# Optimizing a Nanobody Against a Type 1 Copper Domain

## The starting design

The target was a blue (type 1) copper domain-containing protein from Gammaproteobacteria, a member of a family best known for carrying electrons. The binder was a nanobody of 122 residues. No molecule described here was ever made or assayed: the structures and the effects on binding are all computed predictions. Residues are numbered sequentially along each chain, not by an antibody scheme.

Target sequence: MPNKSRARFITSIFILAFSFGVAQAGEHEIGMAGWEFNPAELTITAGETVVWYNDDDTNHDIAFEIEFENAPTLEKPHKVRSTKRYAMTFNQPGIYRYTCKIHRDYDMKGVIIVKEADK

Starting nanobody sequence: QVQLQESGGGLVQAGGSLRLSCAASGNISSDYRAGWYRQAPGKERELVAGIKNEDRTKYADSVKGRFTISRDNAKNTVYLQMNSLKPEDTAVYYCAVILVLSVNPYRAVIYWGQGTQVTVSS

This is the structural model for those sequences.
Amino acid sequence: MPNKSRARFITSIFILAFSFGVAQAGEHEIGMAGWEFNPAELTITAGETVVWYNDDDTNHDIAFEIEFENAPTLEKPHKVRSTKRYAMTFNQPGIYRYTCKIHRDYDMKGVIIVKEADK
Amino acid sequence: QVQLQESGGGLVQAGGSLRLSCAASGNISSDYRAGWYRQAPGKERELVAGIKNEDRTKYADSVKGRFTISRDNAKNTVYLQMNSLKPEDTAVYYCAVILVLSVNPYRAVIYWGQGTQVTVSS
């Protein structure tokens, strides 16, 4: 098989690939069930991707506190319907706080800490 | 695997009280999360109250101060005490138990009860 820069392409739509615990390099999972993001705090390296999975029977959304790139915001949150997922690649180091706007009264929030890519 | 049996619903006058119970049976860990949801006709199901590890609780703003979620881990039973009921509280109430997957601790499975009707008359 050829190389390899494709790890970033595995993205929004197809996922049926249950490769027996083989996580894709640079890809991290966050579950959404019962008013929580799990894990609520996640540290990644710049260039890595986060995938949120809605394990609930109800909707959740994702809204970042600050504007960056095309990220969803409190004014325009991204709804993740039951059994669906949402993915983002974080290219810049920083601390990215977000919330489920639907469940703000439950303090349903998370943070992505993005470290510099280091050699 | 996990079965939930709800009880305690019914008809009550505004200002009254009800206590819902949800008994969980089957293979359930002692470190489960649970919640009460409700669904009025024509509306989406909404989370009303949740209880998680270390008995931390959360409530919808519409029920804070009136509803209390609790549990008895020896009986694997979750309760919702509903005081000062209003007609707006009329709905089918569902119990849910949330278990974290052992092979992927970031993902979860939710088990649902069949629902119990609460009707608050004015």

The nanobody was modelled on a strongly acidic face of the target, with two aromatic residues, W35 and Y106, at one side. Three basic binder residues met the acids: R33 in CDR1 and K52 in CDR2 both formed salt bridges with target E36, and R107 in CDR3 formed one with target D55 while also packing against Y53. Binder residues L47 and K58 lay against target W35 and Y106, and the backbones of L47 and A60 hydrogen-bonded to that same tyrosine. The rest of CDR3 ran along the target's E29 to N38 region and its D55 to D57 loop. One feature looked unfavorable: binder D61 sat close to target D105, acid beside acid, although its backbone also hydrogen-bonded there.

Each mutant below was built on the reference, meaning the best design up to that point.

## 1. R33Y/A34L

The first mutant carried two neighboring changes in CDR1, R33Y and A34L. It scored far below the reference, which was kept. In the reference, R33 held its salt bridge with target E36, while A34 made only marginal contact with target W35. In the mutant, neither new side chain could be placed with confidence. Tyrosine cannot replace the positive charge facing E36, and leucine is bulkier than alanine; either might have contributed, but the pair does not show which mattered.

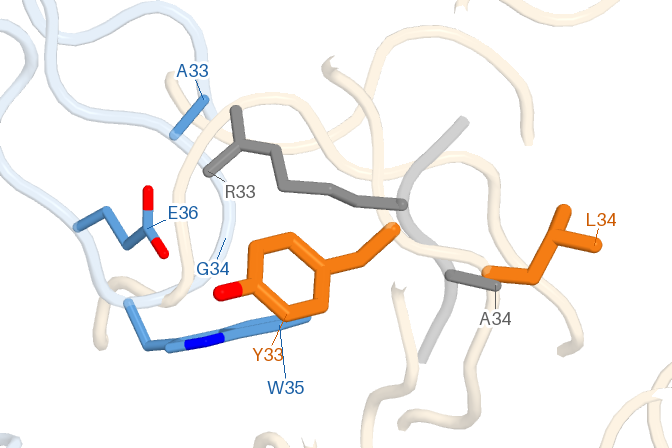
R33Y/A34L laid onto the earlier design's pose, with the old side chains in gray, the new ones in orange and target residues A33, G34, W35 and E36 in blue. The close-ups each come from a single predicted structure, whose polar contacts are dashed; some don't hold up in repeat predictions, and the text doesn't count them.

## 2. R33L

The second mutant changed R33 alone, to leucine. It scored level with the reference, which was therefore retained. The salt bridge with target E36 disappeared, and L33 packed instead on target W35. Elsewhere, binder I98 in CDR3 came to rest on target A33. An apolar side chain suits the tryptophan, so the new packing probably offset the lost charge pairing. K52, which also reached E36 in the starting design, may have softened the loss.

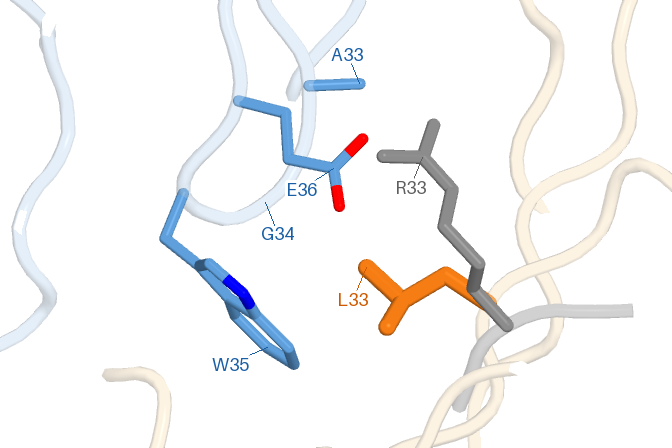
R33L in CDR1, shown with target residues A33, G34, W35 and E36.

## 3. R107H

In this mutant, R107 in CDR3 became histidine. It scored far below the reference, and the change was dropped. R107 had paired with target D55 and packed on both Y53 and D55, whereas H107 had no reliably predicted position. Histidine is shorter than arginine and usually carries little positive charge near neutral pH, so it was probably a poor partner for the acid.

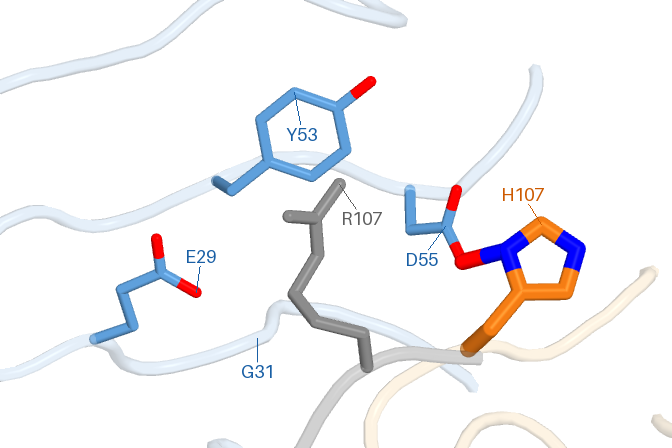
R107H in CDR3, shown with target residues E29, G31, Y53 and D55.

## 4. Y59F/Y106N

Here Y59F in CDR2 was combined with Y106N in CDR3. The mutant scored above the reference and replaced it. At position 59, both the old and the new ring only grazed target D105 and Y106. At binder position 106, the tyrosine had packed on target N38 and P39, and its backbone had paired with that of G31. N106 kept the backbone pairing and the contact with P39, and its side chain added a hydrogen bond to the backbone of target E29. R33 also gained packing on W35 and E36. The small, polar asparagine probably suited this stretch of exposed backbone, but because the two changes came together, the gain cannot be credited to either one.

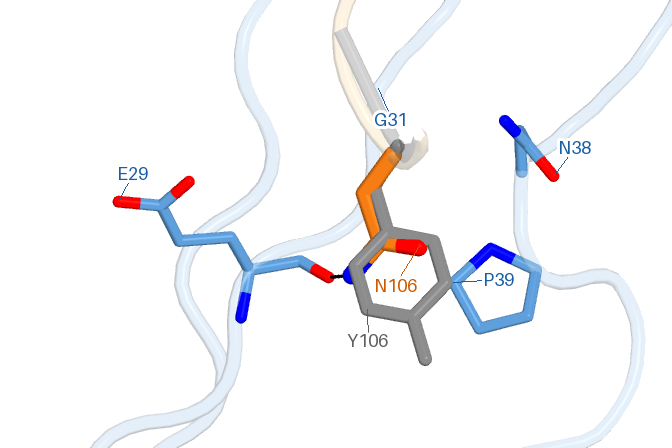
Y106N in CDR3, shown with target residues E29, G31, N38 and P39.

## 5. V109Y

The next mutant replaced V109, late in CDR3, with tyrosine. It scored below the reference, which stayed in place. Neither V109 nor Y109 made a steady contact with the target, so the contacts do not explain the drop. The much larger aromatic ring may have disturbed the loop around it, but nothing in the interface confirms this.

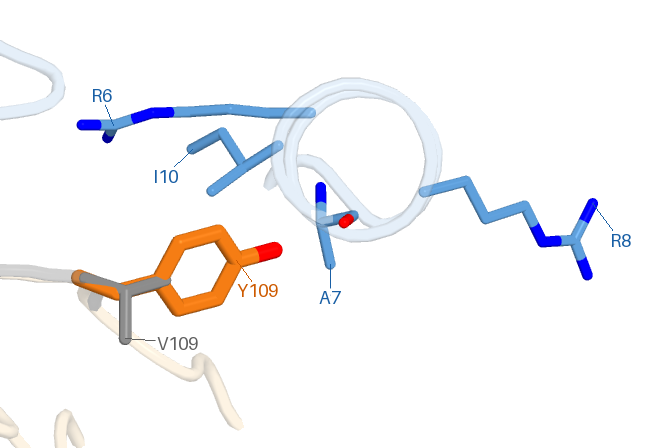
V109Y in CDR3, with the old binder laid onto the new pose and target residues R6, A7, R8 and I10 drawn.

## 6. P105N

This mutant exchanged P105 in CDR3 for asparagine. It scored far below the reference and was not carried forward. The backbone of P105 had hydrogen-bonded to target N38; N105 lost that bond and made only slight contact with target E29. The disturbance spread: R33 no longer packed on W35 or E36, and K58 came away from target Y106. New contacts appeared at Y37, L47 and A108, to target D56, G34 and D55 respectively, but evidently did not compensate. The added polarity gained no firm partner, which fits the poor result without explaining why the wider interface shifted.

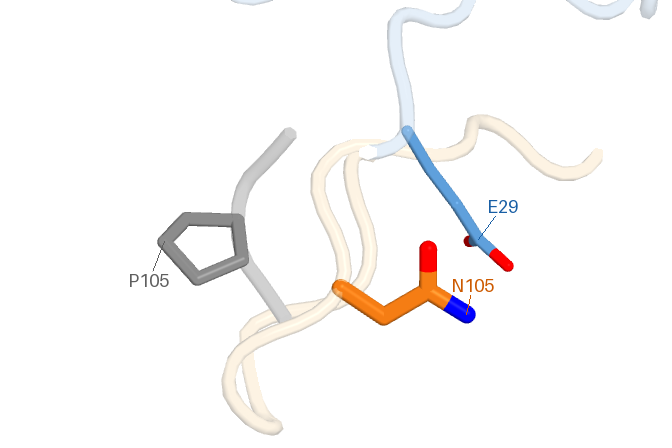
P105N in CDR3, with the old binder laid onto the new pose and target residue E29 drawn.

## 7. I110M

Here I110, near the end of CDR3, was changed to methionine. The mutant scored far above the reference and became the new one. M110 packed on target D56 just as I110 had, while binder I98 gained packing on target A33. Methionine is longer and more flexible than isoleucine, which may have let this part of the loop settle better. The I98 contact is unlikely to be the whole reason, since it also appeared in R33L without any gain in score.

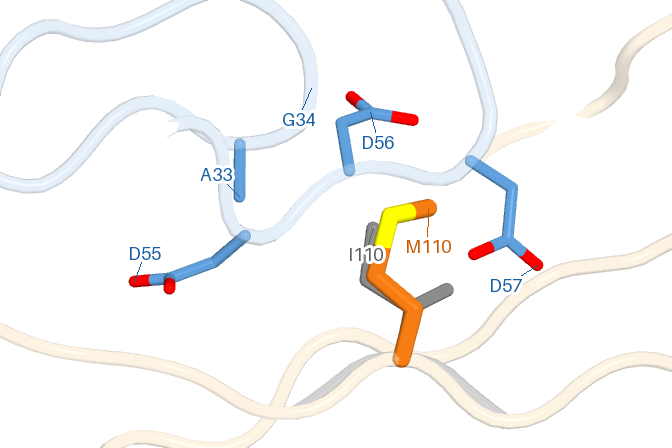
I110M in CDR3, shown with target residues A33, G34, D55, D56 and D57.

## 8. K58I

This mutant replaced K58 in CDR2 with isoleucine. It scored far below the reference, which was kept. The new side chain still packed on target W35 and Y106, so apolar contact was not what went missing. Instead, nearby backbone hydrogen bonds were lost: those of V48 and A60 to target Y106, and that of D61 to target D105. Lysine's positive charge probably suited this acidic neighborhood in a way isoleucine could not.

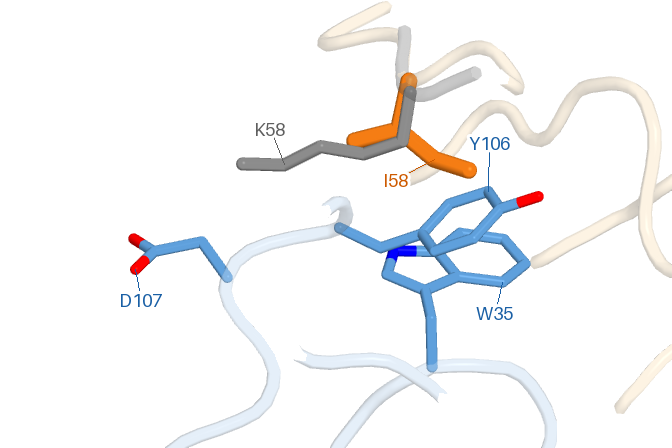
K58I in CDR2, shown with target residues W35, Y106 and D107.

## 9. I51M/R107N

Two separate loops were altered in this mutant, through I51M in CDR2 and R107N in CDR3. It scored far below the reference, which remained unchanged. I51 had made only light contact with target W35. R107, by contrast, now bridged two acids, E29 and D55, and packed on Y53 and D55. Neither replacement could be placed confidently. Asparagine has no charge to offer those acids, a likely handicap, though the share owed to I51M remains unknown.

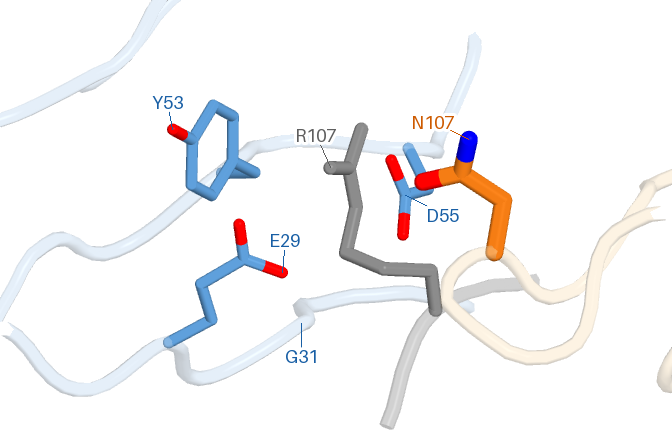
R107N laid onto the earlier design's pose, with target residues E29, G31, Y53 and D55 drawn.

## 10. I51K

This mutant changed only I51, to lysine. It scored far below the reference and was set aside. K51 touched target W35 as lightly as I51 had, but R33 lost its packing on W35 and E36 and its side-chain hydrogen bond to the backbone of target A33. A second positive charge near R33 may have pushed that arginine out of place.

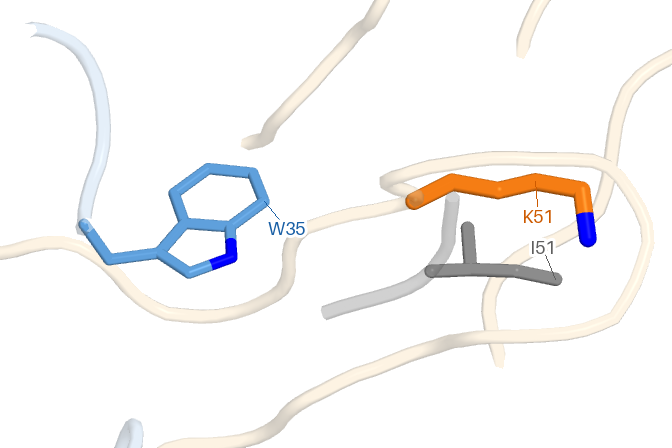
I51K in CDR2, shown with target residue W35.

## 11. R107D

In this mutant, R107 was replaced by aspartate. It scored far below the reference, which was retained. The arginine's salt bridges with target E29 and D55 had no counterpart, and D107 could not be positioned reliably. The change reversed the charge, so an acid would have faced acids, and repulsion is the likely reason for the loss.

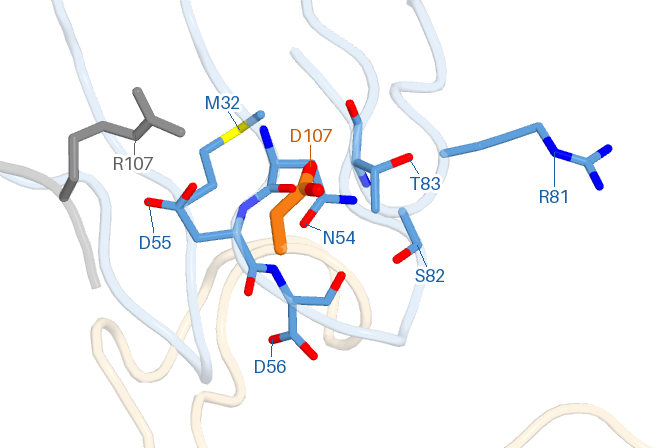
R107D laid onto the earlier design's pose, with target residues M32, N54, D55, D56, R81, S82 and T83 drawn.

## 12. F59I

This mutant exchanged F59 in CDR2 for isoleucine. Its score was indistinguishable from that of the reference, which was kept. Both side chains made only fleeting contact with target D105 and Y106. One apolar group had replaced another at the margin of the interface, so little change would be expected.

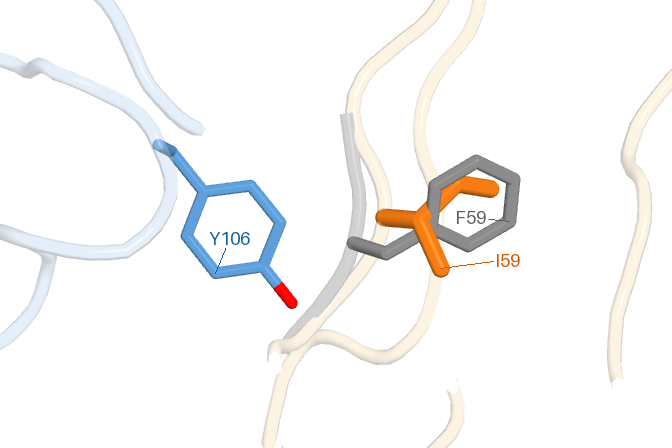
F59I in CDR2, shown with target residue Y106.

## 13. R107K

Here R107 became lysine, which preserved the positive charge. The mutant scored far below the reference, and the arginine stayed. Despite its charge, K107 had no confidently modelled position, and the links to target E29, Y53 and D55 were not recovered. Charge alone was therefore not enough. Arginine's larger charged group is probably better able to serve two acids at once.

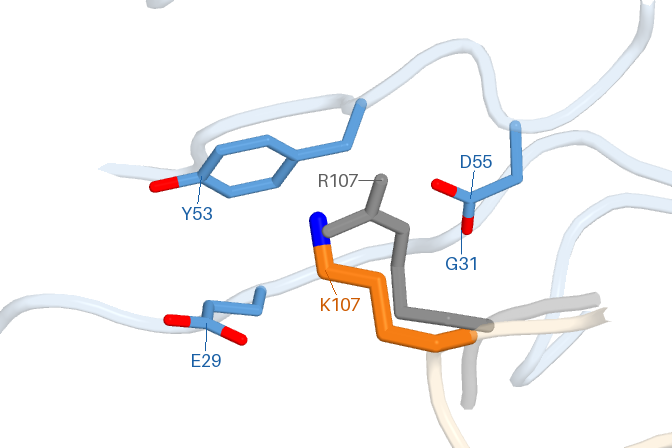
R107K in CDR3, shown with target residues E29, G31, Y53 and D55.

## 14. I51R/N106F

This mutant joined I51R in CDR2 to N106F in CDR3. It scored far below the reference, which was kept. R51 still only skimmed target W35, while R33 lost its packing on W35 and E36, and the backbone of V48 lost its hydrogen bond to target Y106. F106 packed on target N38 and P39 but gave up the hydrogen bonds to E29 and G31. Phenylalanine's side chain cannot hydrogen-bond as asparagine's did, and R51 added charge where I51K had already fared badly. Both changes may have hurt, in unknown proportion.

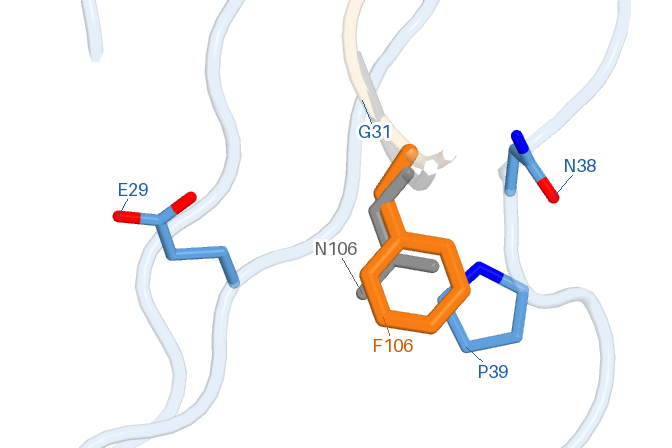
N106F in CDR3, shown with target residues E29, G31, N38 and P39.

## 15. R33Y/F59Y

This mutant paired R33Y in CDR1 with F59Y in CDR2. It scored far below the reference, which was left as it was. Y33 still packed on target W35, but the salt bridge with E36 and the hydrogen bond to the backbone of A33 were gone. Y59 touched the target as lightly as F59 had, and the backbone of P105 lost its bond to target N38. Position 33 saw the greater loss of contact. Yet R33L had also given up the salt bridge, in the starting design, without a penalty, so the missing charge is not a sufficient explanation.

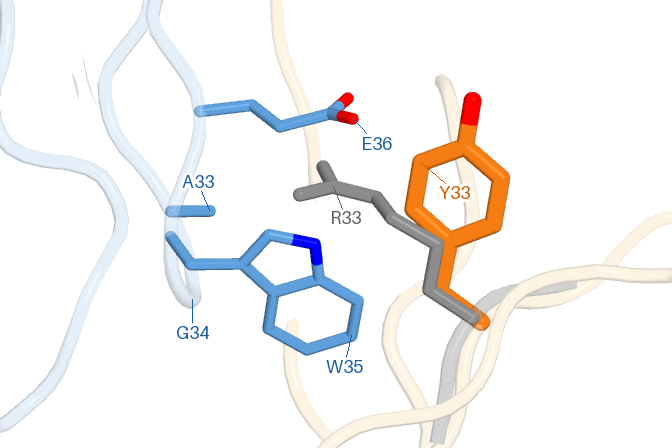
R33Y in CDR1, shown with target residues A33, G34, W35 and E36.

## 16. A108F

The last mutant changed A108, in the middle of CDR3, to phenylalanine. It scored above the reference and took its place. A108 had contributed only a backbone hydrogen bond to target D55. F108 kept that bond and packed across target G31, M32, A33, N38 and D55, while M110 gained contact with A33. In exchange, R33 lost its packing on E36 and its bond to the backbone of A33, and N106 no longer packed on N38. The large aromatic ring probably covered apolar surface, notably M32 and A33, that alanine was too small to reach.

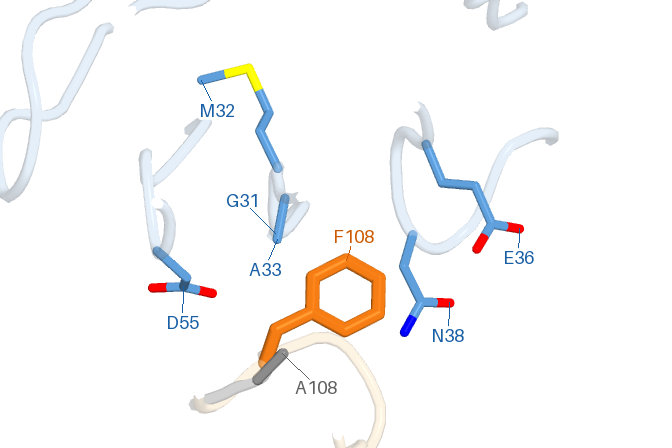
A108F in CDR3, shown with target residues G31, M32, A33, E36, N38 and D55.

## The final design

The best design overall was the A108F mutant, which differed from the starting nanobody by Y59F, Y106N, A108F and I110M. It was predicted to bind far better than the start, through a confidently modelled interface.

Final nanobody sequence: QVQLQESGGGLVQAGGSLRLSCAASGNISSDYRAGWYRQAPGKERELVAGIKNEDRTKFADSVKGRFTISRDNAKNTVYLQMNSLKPEDTAVYYCAVILVLSVNPNRFVMYWGQGTQVTVSS

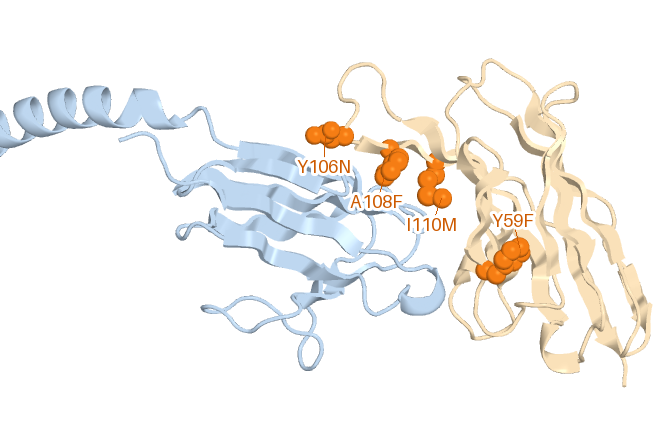
The whole final complex, with the target in pale blue, the binder in pale orange and the side chains that differ from the start as orange spheres.

## What this target wants from a binder

The predictions favor a binder that meets the acidic face with well-placed positive charge and fills the apolar ground between the acids. Position 107 is the clearest case. It should be arginine, facing target E29 and D55: histidine, aspartate and lysine each failed there alone, and asparagine failed alongside I51M. Position 58 favors lysine over isoleucine, even though both can pack on target W35 and Y106. Positive charge is not welcome everywhere, however. Position 51 favors isoleucine; lysine alone was harmful, and arginine did badly in company with N106F.

In CDR3, position 108 favors a large aromatic side chain against target G31, M32 and A33, and position 110 favors flexible methionine over isoleucine. Position 105 favors proline, whose backbone meets target N38, and position 109 is better left as valine than enlarged to tyrosine. Asparagine looks suitable at position 106, where it can hydrogen-bond to the backbone of E29, but it was only ever tested together with other changes.

Position 33 is less settled. Arginine pairs with target E36, and leucine was tolerated in the starting design, while tyrosine appeared only in pairs that did badly. Position 59 needs little beyond an apolar side chain, since phenylalanine and isoleucine were equivalent. Above all, the predictions advise against placing acids opposite this acidic face, and against trading away a residue that holds the backbone contacts in place merely to keep or gain surface packing.